# Designing a minibinder for Trichuris Enhancer of yellow 2 transcription factor homolog

Target sequence: MSSAENEQQDFRETEVYSKMLRVTRKLLHESGWDQKVEHACQEFILTNGVDKITLEQLIVEVKPIARQLIPESVKRDLLERLEELFI

Starting binder: RRRRRRERREEEDEEEEEEEEEFLAEFLRRLRRIAKSGNKHHRGGKGGNGDTLLELVRELKNLKLEITRELIEDALREFEARRGRRRRR

Folding the sequences together gives this model.
Amino acid sequence: MSSAENEQQDFRETEVYSKMLRVTRKLLHESGWDQKVEHACQEFILTNGVDKITLEQLIVEVKPIARQLIPESVKRDLLERLEELFI
Amino acid sequence: RRRRRRERREEEDEEEEEEEEEFLAEFLRRLRRIAKSGNKHHRGGKGGNGDTLLELVRELKNLKLEITRELIEDALREFEARRGRRRRR
């Protein structure tokens, strides 16, 4: 019966994964994360000049900032939403 | 009920895509406004099939997806750990 439980969990993860994509994007947006990342990109471009930006440079600089900007409330709320899906 | 659940998911996906596209479109407009301010000195006819700003916005969309997936995976691991503890008898 372990095999059946694994199949059930894999199926749920697939369906939950799709729903969690929507929930997570929404939680990030509602937390202000999208705007904070946008502002970081704009400041980087303004500071260095639009004609001096490269795709690689922007991503290298923004990626760690975007991860640090993730509010703990998003992580908490995401877990709560996941638990609600599996009452 | 199952058909409605699938339809709701499709409708929610469309709403999320619309919101994300609106955010990205506004972001791209702001970047282009900054570029237009400097465009007077731009070479003007760079042959411009490389819209670097559009590519930047697309990569930021990919970054958001990457981060979204990482958050989900972390939450699923925590959920599985908590669920294992709760289901024990």
């Amino acid at each position: 019966m372990s095999s059946a439980e694994n199949e059930q969990q894999d199926f749920r993860e697939t369906e939950v994964y799709s729903k969690m994509l929507r929930v997570t994007r929404k939680l990030l947006h509602e937390s202000g994360w999208d705007q904070k990342v946008e502002h970081a990109c704009q400041e980087f471009i303004l500071t260095n000049g639009v004609d001096k930006i490269t795709l690689e440079q922007l991503i290298v600089e923004v990626k760690p900032i975007a991860r640090q900007l993730i509010p703990e409330s998003v992580k908490r709320d995401l877990l709560e939403r996941l638990e609600e899906l599996f009452i | 009920r199952r058909r409605r659940r699938r339809e709701r998911r499709e409708e929610e996906d469309e709403e999320e895509e619309e919101e994300e596209e609106e955010f990205l479109a506004e972001f791209l407009r702001r970047l282009r406004r900054i570029a237009k301010s400097g465009n007077k000195h731009h070479r003007g006819g760079k042959g411009g099939n490389g819209d670097t700003l559009l590519e930047l916005v697309r990569e930021l969309k990919n970054l958001k997806l990457e981060i979204t997936r990482e958050l989900i995976e972390d939450a699923l691991r925590e959920f599985e750990a908590r669920r294992g503890r709760r289901r024990r008898r």

All structures and binding changes here are computed predictions, not measurements.

## Step 1

Problem: Binder Gly38, in helix 1, makes no steady contact, while Ile72, in helix 2, rests on target Tyr17, Met20 and Leu21. Is predicted binding lower or higher after Gly38 to Gln and Ile72 to Leu?

Solution: Higher, making this the running best. Leu72 keeps the same partners. Gln38 meets target Gly49 and hydrogen-bonds to the backbone of Ile45 and Val50, plausibly adding an anchor, though neither mutation is tested alone.

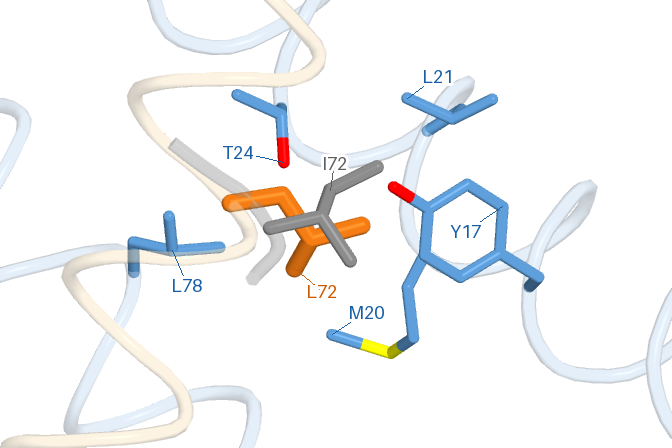
Ile72 to Leu near target Tyr17, Met20 and Leu21, with the old side chain gray, the new orange and target residues blue. Here and below, any dashes link polar atoms that lie close in one sampled model; a bond that most other predictions lack is treated as absent in the text.

## Step 2

Problem: Binder Ile67, in helix 2, touches target Trp33, Ala66, Arg67 and Ile70; terminal Arg89 has no steady partner. True or false: Ile67 to Glu with Arg89 to Gln changes predicted binding very little.

Solution: True, so the running best stands. Glu67 keeps Trp33 and forms a salt bridge with target Arg67, perhaps offsetting lost hydrophobic contact. Gln89 stays free.

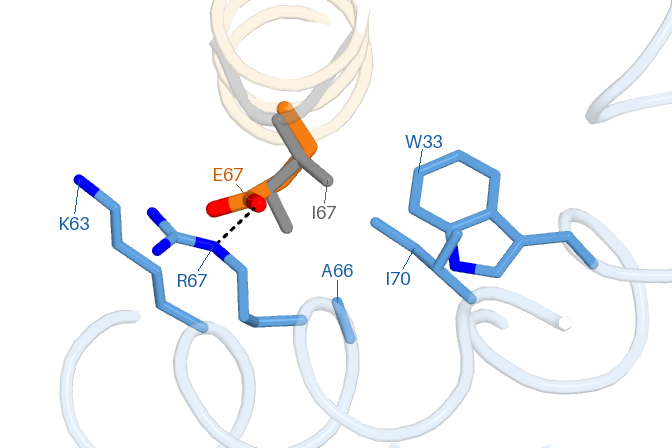
Ile67 to Glu near target Trp33 and Arg67.

## Step 3

Problem: In binder helix 1, Phe23 covers target His29, Asp34, Gln35 and Glu38, and Phe27 covers Glu38, Cys41 and Gln42. In helix 2, Leu56 meets target Leu55 and Leu58. With Phe23 to His, Phe27 to Leu and Leu56 to Arg, is the modelled hold tighter?

Solution: Seemingly not; it loosens, and the variant is dropped. His23 and Leu27 retain only target Glu38, and Arg56 only Leu55. Shrinking two rings and putting charge beside leucines probably sacrifices packing.

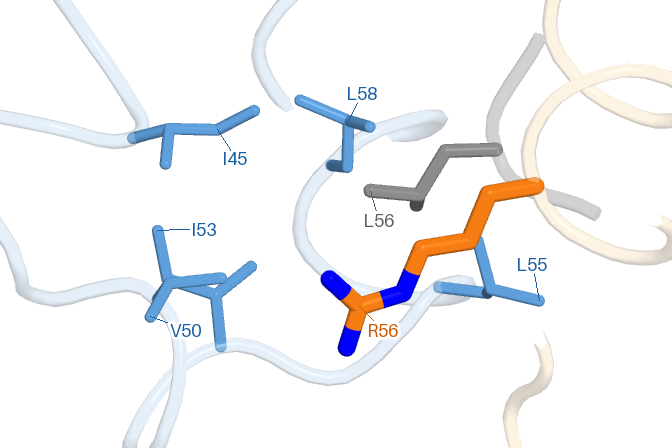
Leu56 to Arg near target Leu55 and Leu58.

## Step 4

Problem: In binder helix 2, Leu63 lies against target Ile59, Val62 and Lys63, and Arg83 grazes target Phe86. Is predicted binding lower or higher after Leu63 to Tyr and Arg83 to His?

Solution: Neither; essentially the same, so neither is kept. Tyr63 hydrogen-bonds to target Arg67 and the Lys63 backbone but leaves Ile59 and Val62. His83 reaches target Glu83 and Ile87. Gains and losses may cancel.

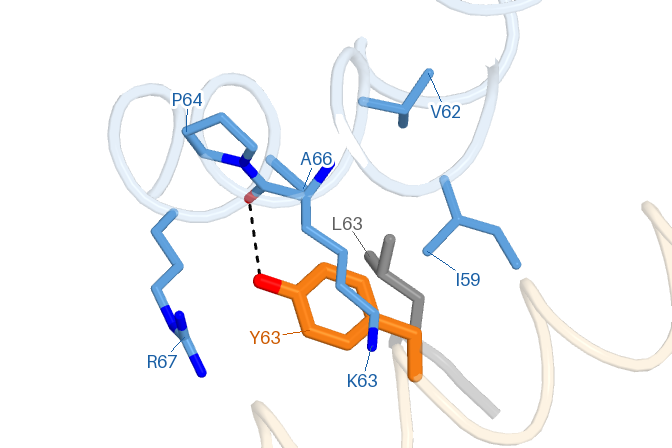
Leu63 to Tyr near target Ile59, Val62, Lys63 and Arg67.

## Step 5

Problem: Binder Arg1, at the tip, has no steady partner; Glu70, in helix 2, pairs with target Arg67. True or false: Arg1 to Glu with Glu70 to Gln barely changes predicted binding.

Solution: True; the running best stays. Glu1 remains free and Gln70 only brushes Arg67, suggesting that this salt bridge contributes little.

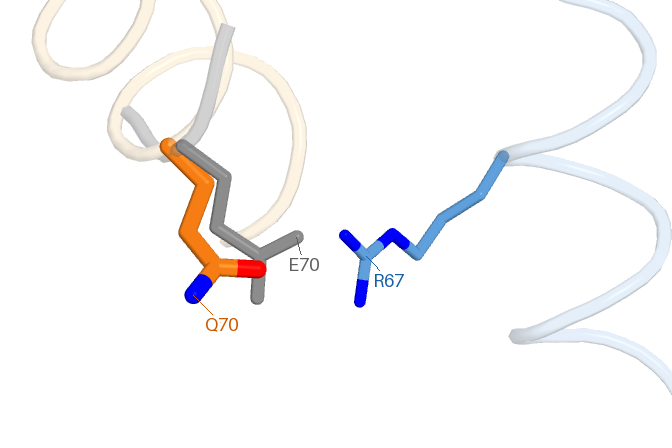
Glu70 to Gln near target Arg67.

## Step 6

Problem: In binder helix 1, Glu16 pairs with target Arg22, while Arg30 pairs with Glu38 and hydrogen-bonds to Gln42. Does the Glu16 to Gln, Arg30 to Phe variant hold more tightly in the model?

Solution: Seemingly not; its grip loosens, and it is discarded. Gln16 touches target Arg22 and Arg25, and Phe30 touches Gln42 and Ile45. Losing both salt bridges may matter, as may the ring crowding binder Phe27, which loses contacts.

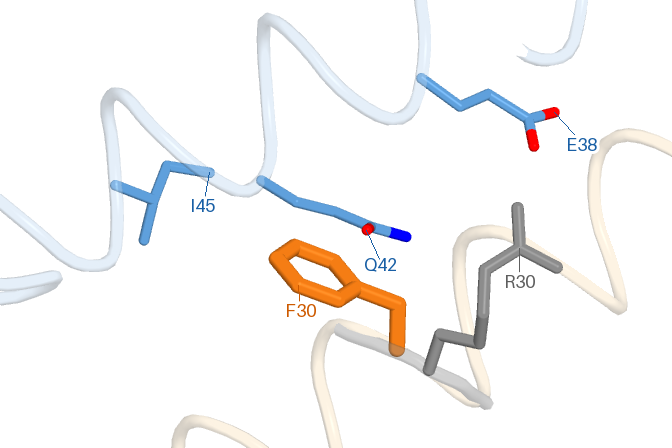
Arg30 to Phe near target Glu38, Gln42 and Ile45.

## Step 7

Problem: Binder Arg9, in helix 1, sits near like-charged target Arg22. Phe27 covers target Glu38, Cys41 and Gln42; Leu72 meets Tyr17, Met20 and Leu21. Is predicted binding lower or higher after Arg9 to Asp, Phe27 to Asn and Leu72 to Val?

Solution: Lower, so none is kept. Asp9 has no steady partner, Val72 keeps the same neighbours, and Asn27 retains only Glu38, with a hydrogen bond. Losing the ring is again a plausible cause.

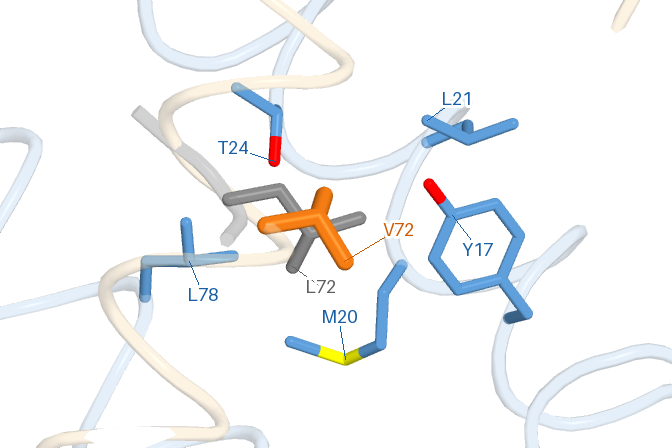
Leu72 to Val near target Tyr17, Met20 and Leu21.

## Step 8

Problem: In binder helix 1, Arg9 lies near target Arg22 and Asp13 pairs with it; in helix 2, Leu56 meets target Leu55 and Leu58. True or false: Arg9 to Met, Asp13 to Glu and Leu56 to Ile leave predicted binding nearly unchanged.

Solution: False; it improves, and all three enter the running best. Met9 removes a like charge, the longer Glu13 adds packing to its salt bridge, and Ile56 also reaches target Ile45. Any of these could help.

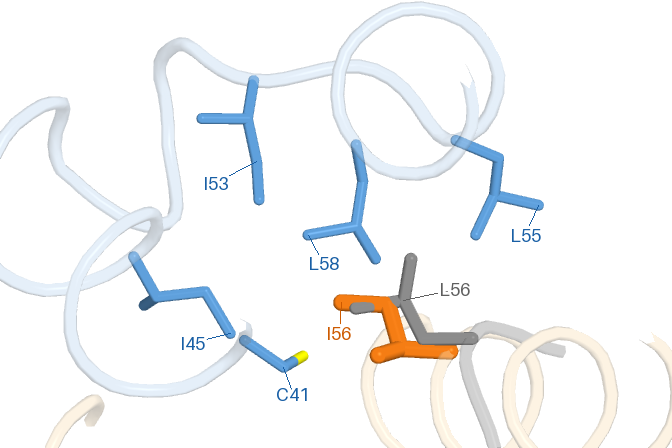
Leu56 to Ile near target Ile45, Leu55 and Leu58.

## Step 9

Problem: Binder Gln38 bonds to the target backbone. Lys64, in helix 2, lies on target Trp33 and Val37, near Arg25, and pairs with Asp34 and Glu38. Do Gln38 to Ser and Lys64 to Glu tighten the predicted grip?

Solution: Seemingly not; it loosens, and both are rejected. Ser38 makes no steady contact, probably being too short. Glu64 keeps Trp33 but faces target Glu38, likely turning attraction into repulsion.

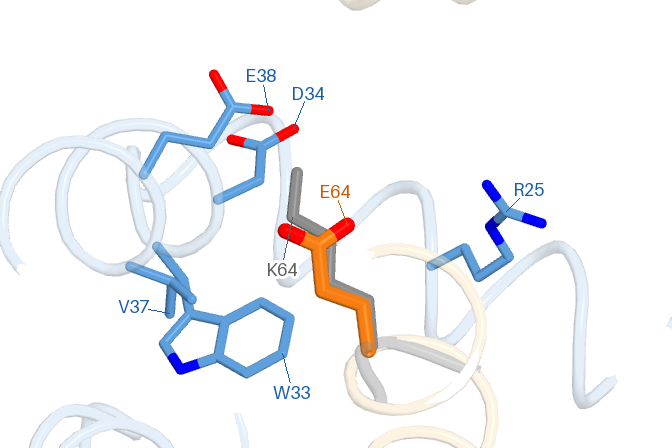
Lys64 to Glu near target Trp33, Asp34 and Glu38.

## Step 10

Problem: In binder helix 2, Glu55 touches target Leu55, Leu63 touches Ile59, Val62 and Lys63, and Lys64 pairs with Asp34 and Glu38. Is predicted binding lower or higher after Glu55 to Arg, Leu63 to Phe and Lys64 to Leu?

Solution: Lower; the running best stands. Arg55 only grazes its neighbour, and Phe63 trades target Ile59 for Ala66. Leu64 meets target Arg25, Trp33 and Val37 but cannot form salt bridges, a likely cost.

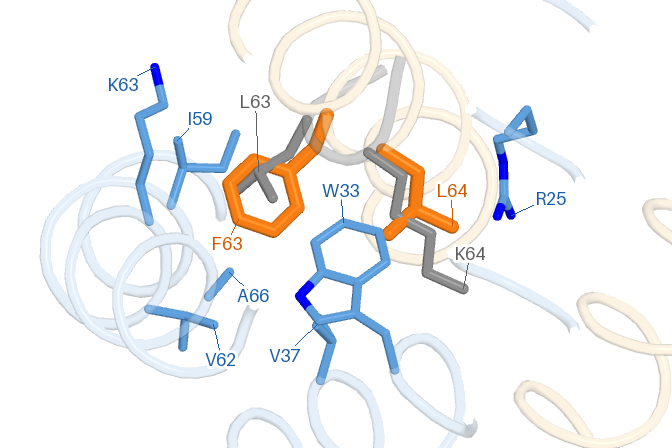
Leu63 to Phe and Lys64 to Leu near target Trp33, Val37, Val62 and Lys63.

## Step 11

Problem: In binder helix 2, Leu60 touches target Val37, Glu38 and Cys41, while Arg83 has no steady partner. True or false: Leu60 to Val with Arg83 to His hardly changes predicted binding.

Solution: False; it improves, giving a new running best. Val60 keeps only Cys41, while His83 and binder Phe79 both reach target Ile87, and His83 also meets Glu83. That extra packing may help, but His83 brought no net gain in step 4, so the credit is uncertain.

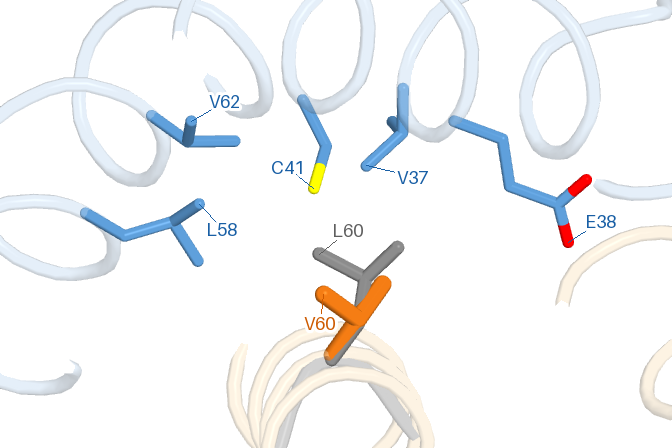
Leu60 to Val near target Val37, Glu38 and Cys41.

## Step 12

Problem: Binder Arg30 bonds to target Glu38 and Gln42; Lys61, in helix 2, has no steady partner. Does the Arg30 to Asn, Lys61 to Tyr variant hold more tightly in the model?

Solution: Seemingly not; its grip stays similar, and it is set aside. Asn30 just brushes target Gln42, and Tyr61 brushes Arg25. Arg30's bonds appear dispensable here, perhaps because binder Lys64 regains its salt bridge to target Asp34.

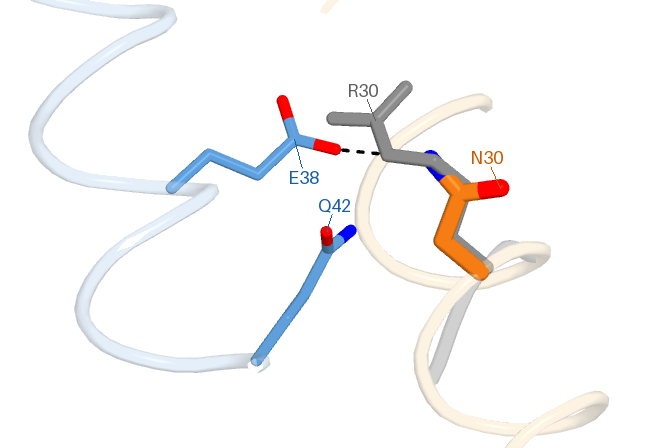
Arg30 to Asn near target Glu38 and Gln42.

## Step 13

Problem: In binder helix 2, Glu55 touches target Leu55, and Glu73 rests on and hydrogen-bonds to Tyr17. Is predicted binding lower or higher after Glu55 to Gln and Glu73 to Asp?

Solution: Neither, so nothing is carried forward. Gln55 keeps its contact and Asp73 keeps the hydrogen bond, which probably explains the tolerance.

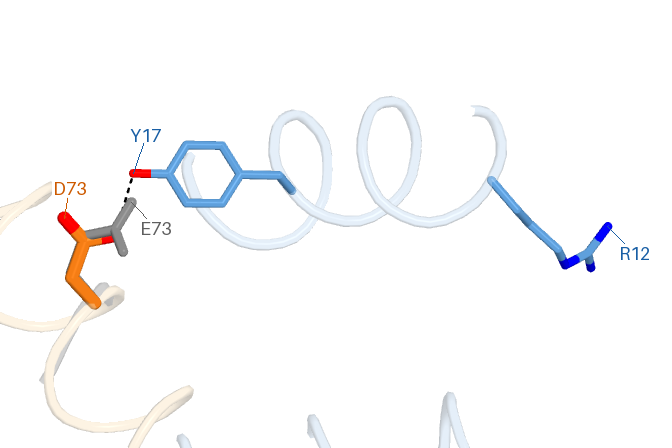
Glu73 to Asp near target Arg12 and Tyr17.

## Step 14

Problem: Binder Phe23 covers target His29, Asp34, Gln35 and Glu38; Leu63 meets Ile59, Val62 and Lys63; Lys64 lies by Trp33 and pairs with Glu38. True or false: Phe23 to Ser, Leu63 to Tyr and Lys64 to Leu change predicted binding very little.

Solution: False; it deteriorates sharply, and the variant is dropped. Ser23 keeps only target His29, Leu64 only Trp33, and Tyr63 loses Val62. Binder helix 1 also loses salt bridges to target Arg22 and Arg25. Since Tyr63 was tolerated earlier, the lost ring and charge are likelier causes.

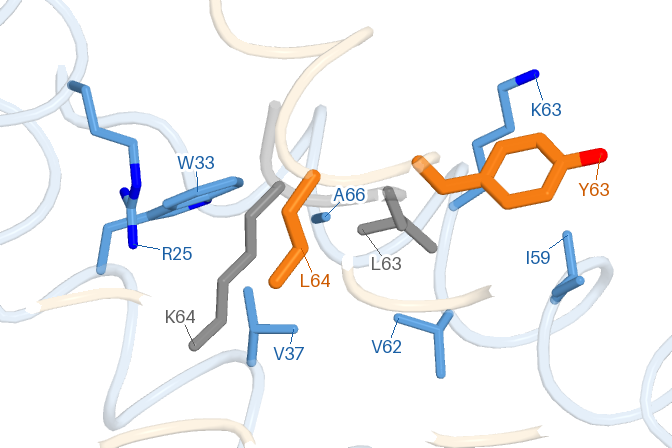
Leu63 to Tyr and Lys64 to Leu near target Trp33, Ile59 and Lys63.

## Step 15

Problem: Binder Glu19, in helix 1, has no steady partner; Glu73 bonds to target Tyr17. Do Glu19 to Arg and Glu73 to Asp tighten the predicted grip?

Solution: Seemingly not; it stays similar, as does the running best. Arg19 remains free and Asp73 again keeps the bond, so the charge reversal probably falls outside the interface.

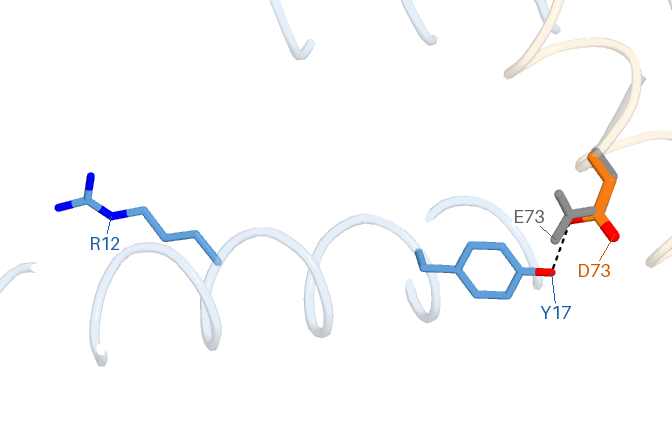
Glu73 to Asp beside target Arg12 and Tyr17.

## Step 16

Problem: Binder Leu63 meets target Ile59, Val62 and Lys63; Arg87, ending helix 2, has no steady partner. Is predicted binding lower or higher after Leu63 to Tyr and Arg87 to Phe?

Solution: Essentially the same, so neither is kept. Tyr63 retains those neighbours, and Phe87 reaches target Phe11 and Phe86. Small losses elsewhere may offset this aromatic contact.

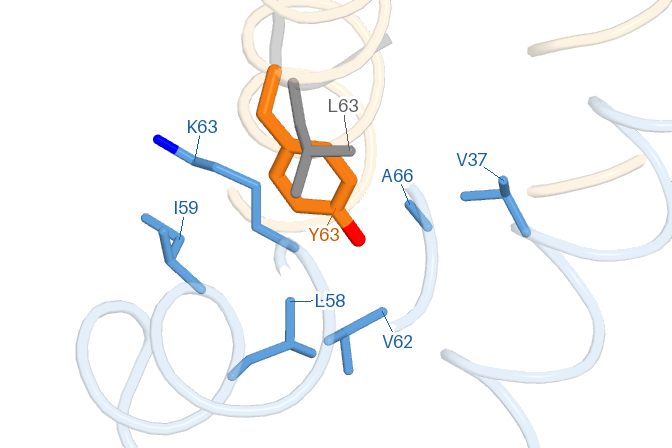
Leu63 to Tyr near target Ile59, Val62 and Lys63.

## Step 17

Problem: In binder helix 2, Ile56 touches target Leu55, and Arg69 touches Leu21. True or false: Ile56 to Asp with Arg69 to Ile barely changes predicted binding.

Solution: False; it falls steeply, and both are rejected. Each keeps its partner, so contacts alone explain little. Asp56 probably pays for placing charge in hydrophobic surroundings, echoing Arg56 in step 3.

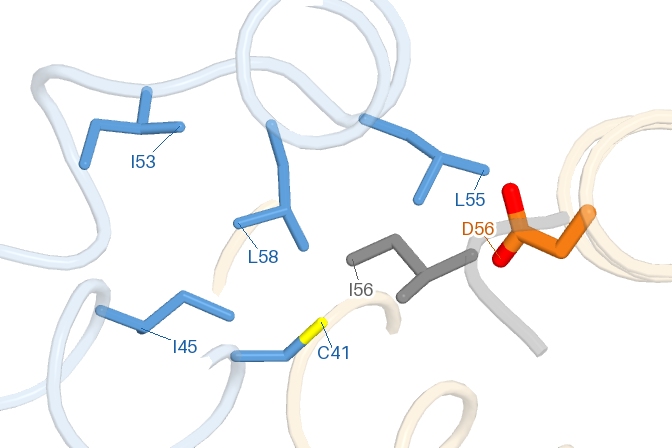
Ile56 to Asp near target Ile45, Leu55 and Leu58.

## Step 18

Problem: In binder helix 1, Arg30 bonds to target Glu38 and Gln42, and Leu31 grazes Gln42 and Ile45. In helix 2, Phe79 covers target Leu82, Glu83, Phe86 and Ile87. Do Arg30 to Ser, Leu31 to Tyr and Phe79 to Trp tighten the modelled hold?

Solution: Seemingly not; it loosens greatly, and the running best stands. Ser30 only brushes target Gln42, Tyr31 reaches Ile45 and Val50, and Trp79 loses Ile87. Since Asn30 was tolerated, the bulkier rings may be disturbing the fit.

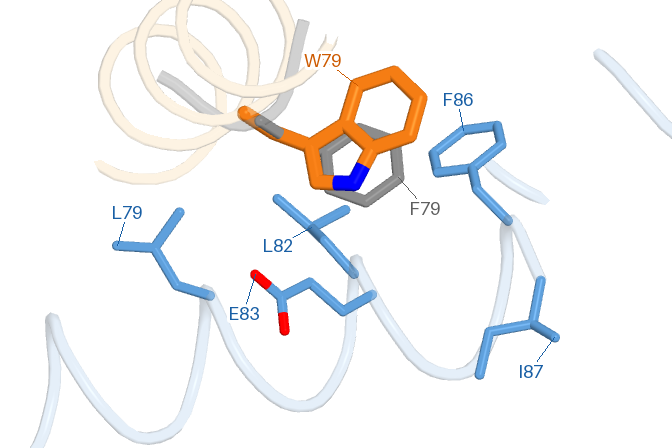
Phe79 to Trp near target Leu82, Glu83, Phe86 and Ile87.

## What this target wants

The best design comes from step 11, carrying the mutations of steps 1, 8 and 11. It is predicted to bind far better than the start, with a confidently modelled interface.

Final binder: RRRRRRERMEEEEEEEEEEEEEFLAEFLRRLRRIAKSQNKHHRGGKGGNGDTLLEIVREVKNLKLEITRELLEDALREFEARHGRRRRR

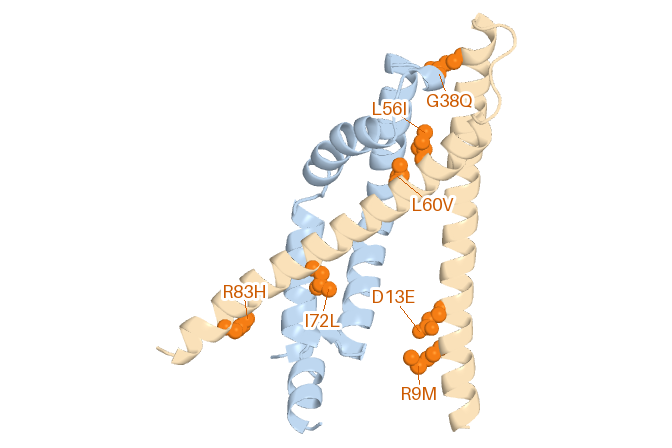
The final complex, with the target pale blue, the binder pale orange and side chains that differ from the start as orange spheres.

Because mutations came in groups, individual preferences remain inferences. Along binder helix 1, the predictions favor acids facing target Arg22 and Arg25, phenylalanines at 23 and 27 covering the surface around target Glu38, and Gln38 reaching the target backbone.

Along binder helix 2, they favor hydrophobic side chains: Ile56 by target Leu55, Val60 by Cys41, Leu72 by Tyr17, Met20 and Leu21, and Phe79, alongside His83, by the target's C-terminal end. Binder Lys64 supplies a positive charge beside target Asp34 and Glu38. Binder positions 63, 67, 70 and 73 tolerate some variation.

The predictions argue against charge at binder position 56, shrinking Phe23, Phe27 or Gln38, removing the charge of Lys64, and enlarging positions 31 and 79 together.